The binder covered a mixed surface on a YokE-like PH domain-containing protein from Nocardia, made up of the N-terminal segment, a helix rich in aromatic residues and a loop bearing a tryptophan. All structures and binding effects described here were computed, and only experiments could confirm them.

Target sequence: MAFRKSTIQKQLAEKLAEFAPPGEQMQLAFQAITGPSPWVDDLPYVRFAMLFVRKYYFVVLTNTSVVIVEANKWSGRPASLVCAEHFSTAVFTEMKINPLWSKVYYRMPHTGAPERLNVHRRWREELDALVSRLPQLANLAA

Starting binder sequence: SESMRRFEEMMERFMEAFQRRFAERLRSGSSGPMTPEDVEEFFEELEKFKQLFASMLLREGDEEYSESARFVMERFEEMYWFFKSLMEALRRRA

Predicted structure:
């Protein structure tokens, strides 16, 4: 479940102000959850196990960077900066837009490993905006 | 707010304790080694956290945090259903 987008934008702007240099501006943000397809959560006991395994991220695009902020899984509020990466070095390895749950693989700069990010239909406008802003994604989404 | 942050910390500690206590049990068998008494204990603790959260909402005026409140209640409902279902399954086996 996600908050109203205006509340999320306000909370993220406040959190980013703690870390970002002056002049950094949030251009878009969307929520993503990690781990396997959310469809597996319909299996017995899998839903509960996923409470421990899945992380909730906000993917934020600023005027210069891709920023990953982890949400508290109990309150849904932005909690901590995971990483920030300038557009020139950011790497996405796979993307597929689906009717309900889209997937995006983003190589996390602190681990060097692709992370599967599941993005709910609610955030489709922001996901489309990300693709428009980062041309590398257009080829992956095709 | 400080109340929401304290709640977040308490929920995290609760789930860490649950994970430590039952992680091997969840991997080792179909129903795991959990007893009905273990499940009742976590169910009772969950009810305490739910009541604490409800009292925080009354104190905070709730308007600023209404969206966080809904998110938190959904997490409680998911955990409540899991523990209730597990407890019923364990009772049927006895």
């Amino acid at each position: 479940m996600a908050f109203r987008k205006s509340t999320i934008q306000k909370q993220l702007a406040e959190k980013l102000a703690e870390f970002a240099p002056p002049g950094e501006q949030m251009q878009l943000a969307f929520q993503a959850i990690t781990g396997p397809s959310p469809w597996v959560d319909d299996l017995p006991y899998v839903r509960f196990a996923m409470l421990f395994v899945r992380k909730y991220y906000f993917v934020v695009l600023t005027n210069t960077s891709v920023v990953i902020v982890e949400a508290n899984k109990w309150s849904g509020r932005p909690a901590s900066l995971v990483c920030a990466e300038h557009f020139s070095t950011a790497v996405f390895t796979e993307m597929k837009i689906n009717p309900l749950w889209s997937k995006v693989y983003y190589r996390m700069p602190h681990t060097g490993a692709p992370e599967r990010l599941n993005v709910h239909r609610r955030w489709r406008e922001e996901l489309d905006a990300l693709v428009s802003r980062l041309p590398q994604l257009a080829n992956l989404a095709a | 707010s400080e109340s929401m942050r304290r709640f977040e910390e308490m929920m995290e500690r609760f789930m860490e304790a649950f994970q430590r206590r039952f992680a091997e049990r969840l991997r080792s068998g179909s129903s795991g080694p959990m007893t009905p008494e273990d499940v009742e204990e976590f169910f009772e603790e969950l009810e305490k956290f739910k009541q604490l959260f409800a009292s925080m909402l009354l104190r905070e005026g709730d308007e600023e945090y209404s969206e966080s409140a809904r998110f938190v209640m959904e997490r409680f409902e998911e955990m409540y259903w899991f523990f209730k279902s597990l407890m019923e399954a364990l009772r049927r086996r006895a």

The binder met this surface with its first and third helices. Each round tested edits to the binder against the running best, initially the starting design.

Round 1 changed M to G at position 15, S to M at position 68 and F to K at position 71. M15 had rested against target F48, F52 and W74, S68 had grazed target S75 and R77, and F71 had covered the target loop from K73 to G76. Predicted affinity was lower, and the variant could not be placed reliably. Removing two large hydrophobic side chains beside target W74 may have been responsible, though no edit was isolated.

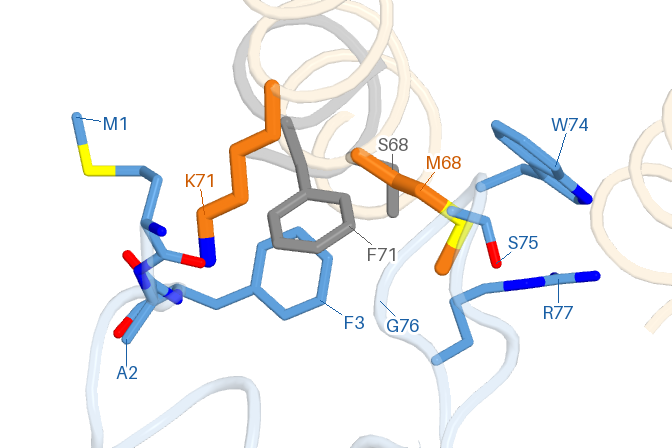
F to K at position 71 and S to M at position 68 near target F3, W74 and S75, with the variant laid onto the earlier pose (old side chains gray, new ones orange, target residues blue). The close-ups each come from a single predicted structure, whose polar contacts are dashed; the discussion ignores those that don't recur across predictions.

Round 2 changed S to D at position 1, Y to D at position 65 and M to R at position 87. Only S1 had reached the target, brushing R77. Predicted affinity was essentially unchanged, and the edits were not kept. D1 still only brushed target R77 and the other two made no stable contact, which probably explained the indifference.

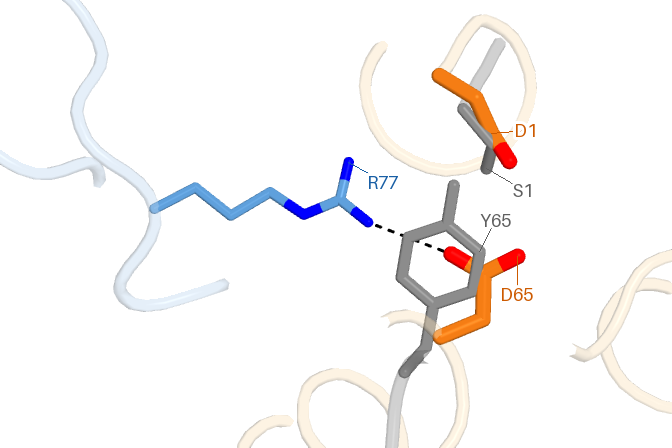
S to D at position 1 and Y to D at position 65, shown with target R77.

Round 3 changed E to D at positions 12 and 67. E12 had hydrogen-bonded to target W74, while E67 had touched target R4 and T7 and bonded to the R4 backbone. Predicted affinity rose, and this became the running best. D12 bonded to both target N72 and W74. D67 kept the backbone bond and added a salt bridge with target R4, a hydrogen bond to T7 and contact with F3. The shorter side chains apparently positioned their carboxylates better, although their separate contributions were unknown.

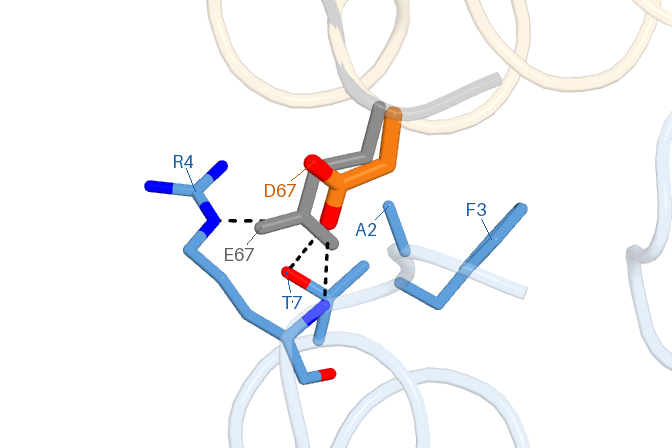
E to D at position 67, beside target F3, R4 and T7.

Round 4 changed Y to D at position 65, R to A at position 70 and E to A at position 88. R70 had lain against target A2, and the others had no lasting contact. The variant had higher predicted affinity, so all three edits were carried forward. A70 touched target M1, binder E63 formed a salt bridge with target R4, and binder E64 reached target T7. Removing a positive charge near the target's basic N-terminal segment may have helped, but the grouped edits left this open.

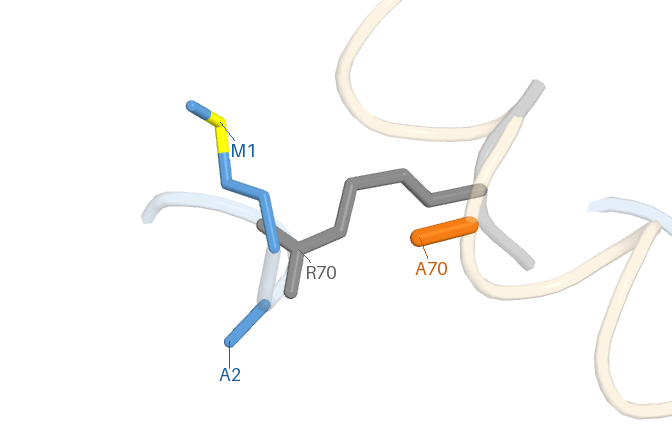
R to A at position 70, beside target M1 and A2.

Round 5 changed Q to K at position 19, D to P at position 67 and R to Q at position 75. Q19 had touched target F52, D67 had bonded to target R4 and T7, and R75 had lain against target W74 while hydrogen-bonding to Y56. Predicted affinity fell. K19 still touched target F52, but P67 and Q75 made only nonpolar contacts, and binder E63 lost its salt bridge. The missing polar interactions were a likely cause.

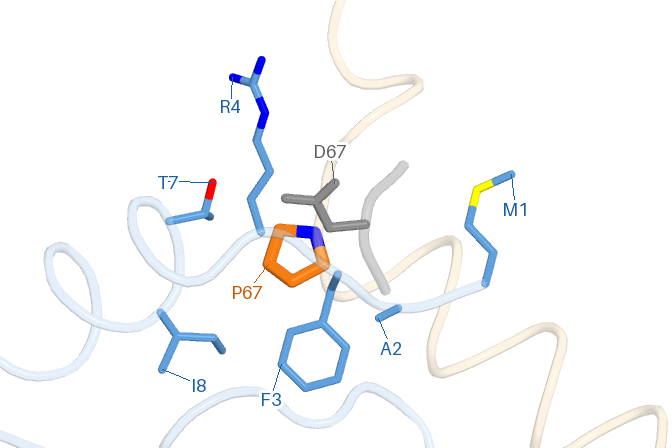
D to P at position 67, near target F3, R4, T7 and I8.

Round 6 made one edit, E to I at position 78, where the glutamate had only skimmed target R47 and L51. Predicted affinity was higher, giving a new running best. I78 nestled against target R47, F48 and L51, and binder E74 gained a salt bridge with R47. A branched hydrocarbon probably suited this largely nonpolar patch better than a carboxylate, which is costly to bury.

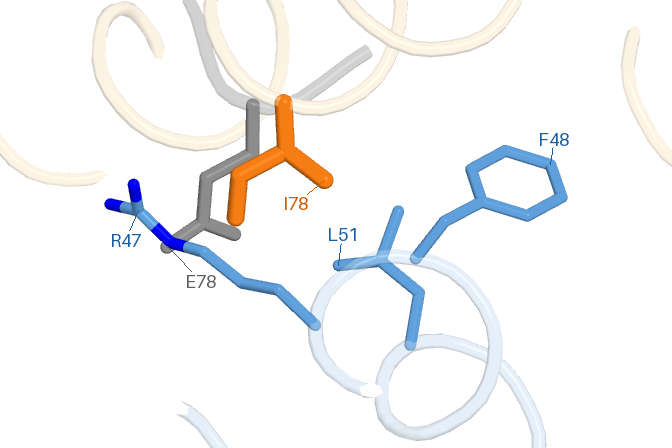
E to I at position 78, beside target R47, F48 and L51.

Round 7 changed R to S at position 5, E to Q at position 8 and I to M at position 78. R5 had grazed target R77, and I78 had occupied the patch just described. E8 had touched target N72, hydrogen-bonded to S75 and formed a salt bridge with R77. Predicted affinity dropped sharply, and no dependable bound arrangement emerged. Glutamine could not supply the charge for that salt bridge, a plausible but unisolated cause.

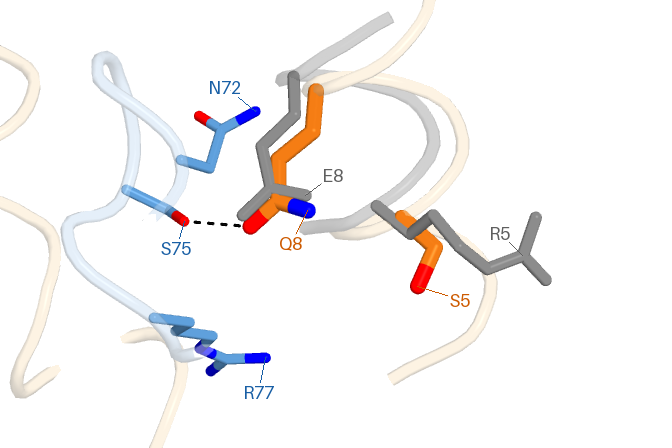
E to Q at position 8 and R to S at position 5, with target N72, S75 and R77.

Round 8 changed M to Y at position 4 and S to L at position 68. M4 had rested on target S75 and R77, and S68 had hydrogen-bonded to the target S75 backbone. The pair gave much lower predicted affinity. Y4 scarcely reached target R77, while L68 touched target F3 and S75 without the hydrogen bond. Either larger side chain may have fitted poorly against the loop.

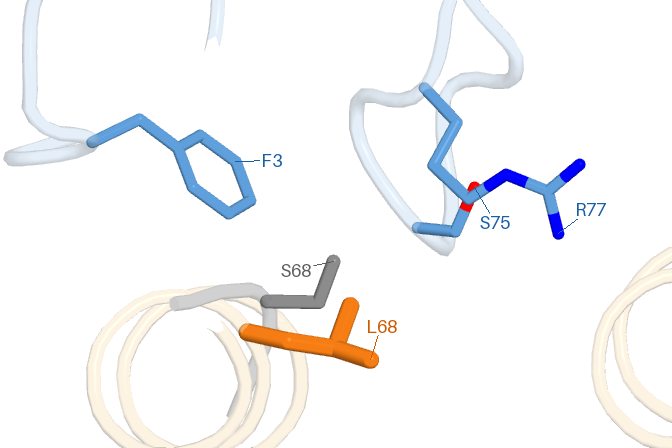
S to L at position 68, near target F3, S75 and R77.

Round 9 changed R to D at position 5 and Q to K at position 19. R5 had sat at the edge of target R77, and Q19 against target F52. Predicted affinity increased, and both edits entered the running best. D5 formed a salt bridge with target R77, while K19 kept the F52 contact. Replacing a like charge with an opposite one was the likelier explanation, though neither edit was tested alone.

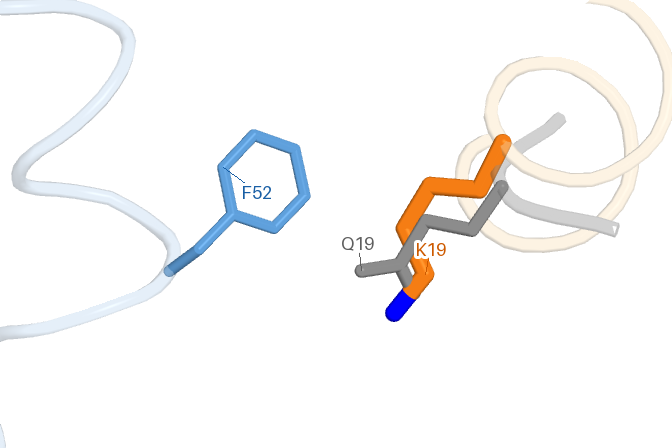
Q to K at position 19, beside target F52.

Round 10 changed E to Y at position 8, whose carboxylate had bonded to target S75 and R77. Predicted affinity was far lower. Y8 touched both residues but bonded to neither, and binder M4 lost its contacts with them. This single edit suggested that the site needed a negative charge, for which aromatic bulk was no substitute.

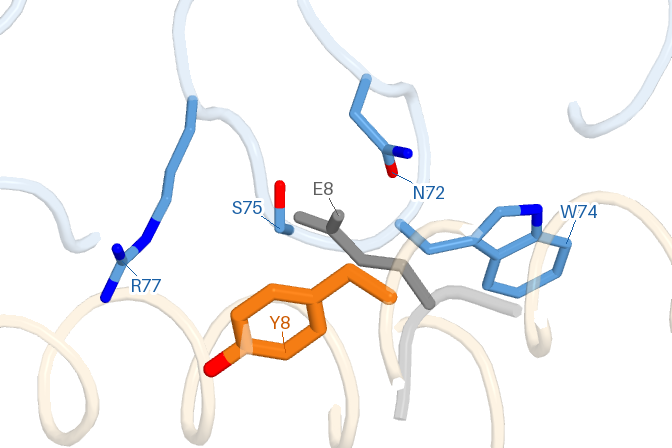
E to Y at position 8, with target N72, W74, S75 and R77.

Round 11 revisited D to P at position 67 on its own, where aspartate had engaged target F3, R4 and T7. Predicted affinity declined. P67 only grazed target R4, and binder E64 lost its contacts with target K10 and Q11. Proline lacked the carboxylate and may also have distorted the helix.

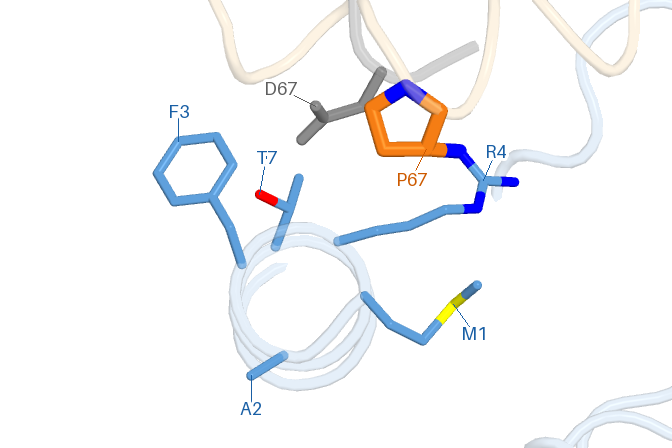
D to P at position 67, with target F3, R4 and T7.

Round 12 changed F to L at position 82, which had lain against target Y45 and F48. The result was lower predicted affinity. L82 touched target R47, F48 and L51 but not Y45, and binder I78 lost target L51. An aromatic ring probably spanned the target's two aromatic side chains better than leucine could.

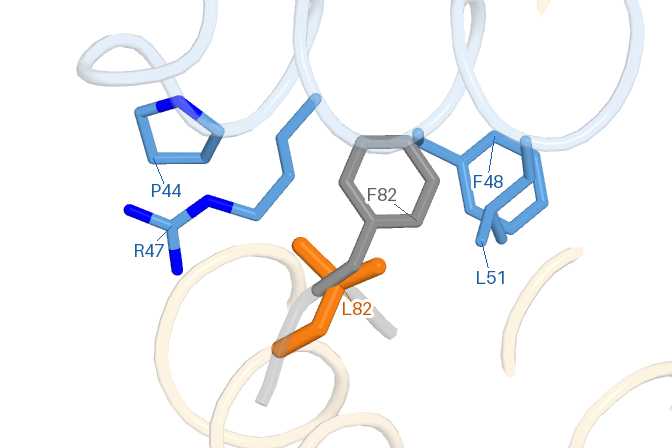
F to L at position 82, near target P44, R47, F48 and L51, with the old binder laid onto the new pose.

Round 13 changed I to Y at position 78, where isoleucine had contacted target R47, F48 and L51. Predicted affinity fell steeply. Y78 kept target R47 and L51 but missed F48, as did binder M79, and the salt bridge from binder E74 disappeared. The patch seemed to favor a compact aliphatic group over a long ring with a polar tip.

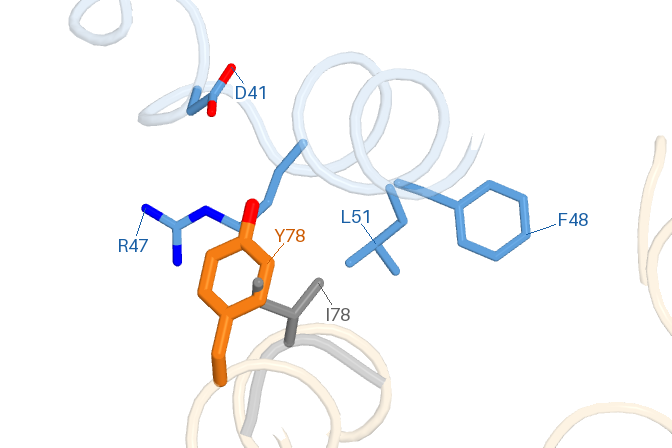
I to Y at position 78, near target D41, R47, F48 and L51.

Round 14 changed D to I at position 67 and F to Q at position 71. D67 had bonded to target R4 and T7, and F71 had contacted target Y56, W74, S75 and G76. A large fall in predicted affinity followed. I67 touched the target's N-terminal segment without polar bonds, and Q71 merely skimmed the loop. Losing the carboxylate, the ring or both could have accounted for it.

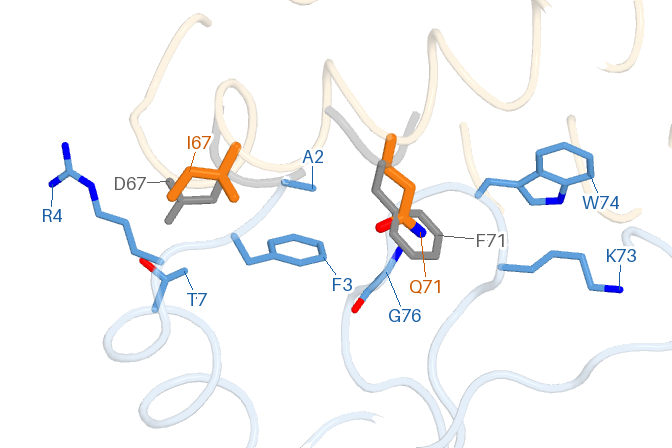
F to Q at position 71 and D to I at position 67, with target R4, T7, W74 and G76.

Round 15 changed R to K at position 75, M to I at position 79 and S to A at position 85. R75 had touched target W74 and bonded to Y56 and the K73 backbone, M79 had touched target F48 and W74, and S85 had no consistent partner. Predicted affinity stayed about level, and the running best stood. K75 lost the backbone bond but kept target Y56 and W74, I79 traded target W74 for L51, and A85 reached target P44 and Y45. Gains and losses may have cancelled.

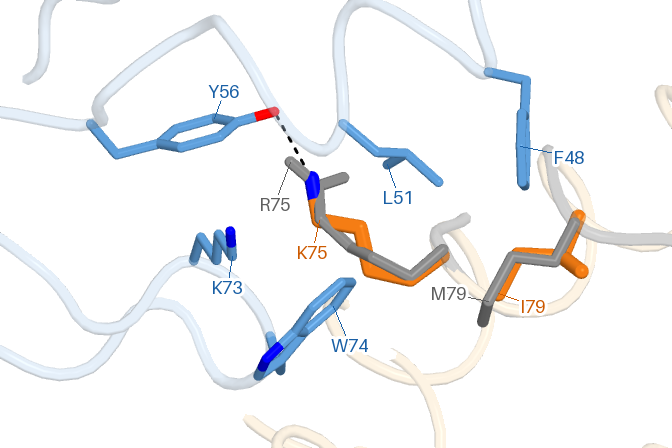
R to K at position 75 and M to I at position 79, with target F48, L51, Y56, K73 and W74.

Round 16 changed E to F at position 8, E to H at position 63 and V to H at position 72. E8 and E63 had formed salt bridges with target R77 and R4, respectively, and V72 had brushed target W74 and S75. Predicted affinity was much lower, and the binder's placement was uncertain. Two acidic partners for target arginines had been removed, and round 10 suggested that losing E8 could have sufficed.

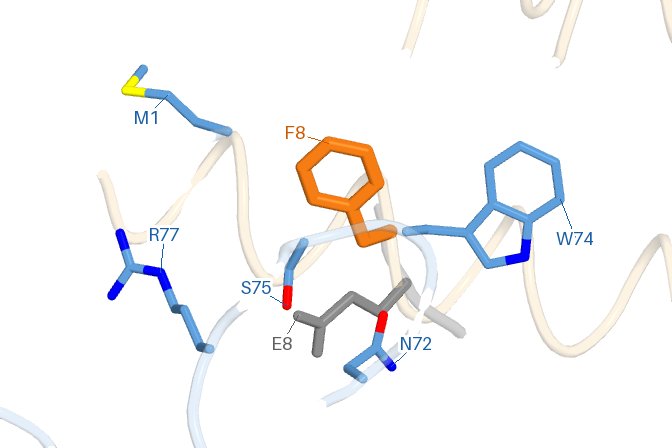
E to F at position 8, with target N72, W74, S75 and R77.

Round 17 changed S to G at position 68 and R to K at position 75, residues that had hydrogen-bonded to the target backbone at S75 and K73, respectively. Predicted affinity decreased. Both bonds vanished, although K75 retained target Y56 and W74, and G68 only grazed target F3. Since K75 had been tolerated in round 15, helix-weakening glycine was the stronger suspect, though the accompanying edits there might have masked a cost.

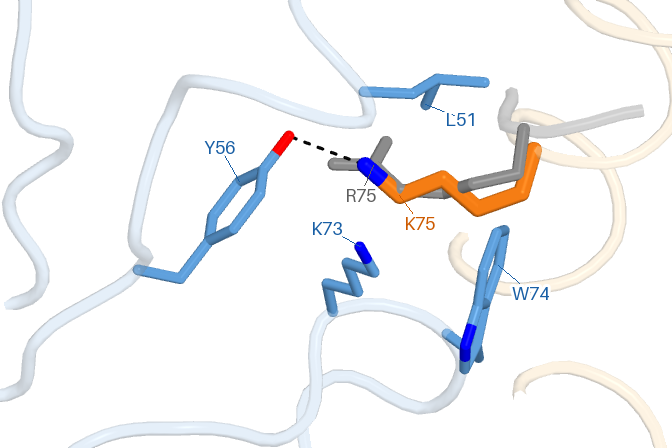
R to K at position 75, with target L51, Y56, K73 and W74.

Round 18 changed S to M at position 68 and F to V at position 82. S68 had bonded to the target S75 backbone, and F82 had rested on target Y45 and F48. Predicted affinity was substantially lower. M68 touched target F3, S75 and R77 without that bond, while V82 kept both aromatic neighbors with less surface to offer. Both edits may have contributed.

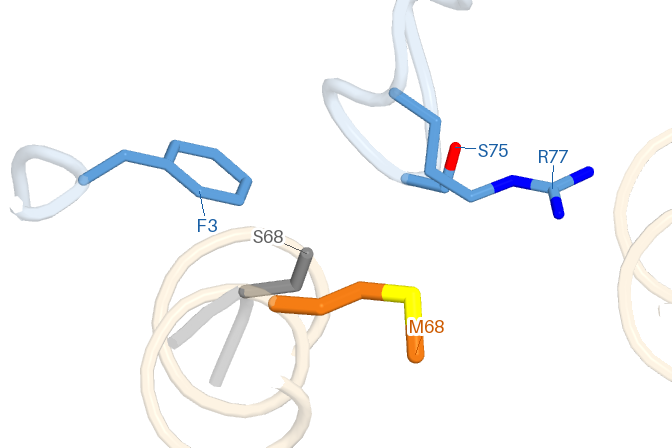
S to M at position 68, near target F3, S75 and R77.

The best design overall came from round 9 and combined the edits of rounds 3, 4, 6 and 9. Its predicted affinity was far higher than that of the starting design, and its interface was modelled with confidence.

Final binder sequence: SESMDRFEEMMDRFMEAFKRRFAERLRSGSSGPMTPEDVEEFFEELEKFKQLFASMLLREGDEEDSDSAAFVMERFEIMYWFFKSLMAALRRRA

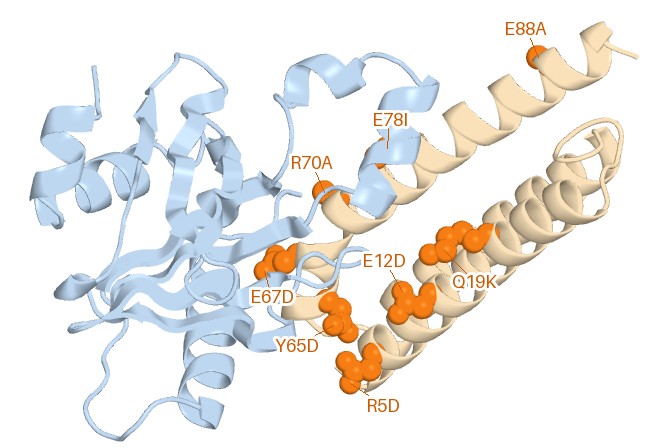
The whole final complex, with the target pale blue, the binder pale orange and side chains that differ from the start shown as orange spheres.

The predictions favored a binder with a hydrophobic center and an acidic rim. In the center, binder M11, M15, F71 and M79 surrounded target W74, a compact aliphatic residue at position 78 met target R47, F48 and L51, and an aromatic ring at position 82 spanned target Y45 and F48. At the rim, binder E8 and D5 paired with target R77, D67 and E63 with target R4, E64 with target K10, and E74 with target R47. Binder D12, S68 and R75 added hydrogen bonds to the target loop. Single edits argued against tyrosine at positions 8 and 78, proline at 67 and leucine at 82. Grouped edits argued, less directly, against any uncharged residue at 8, glycine or bulky side chains at 68, and polar replacements for the ring at 71.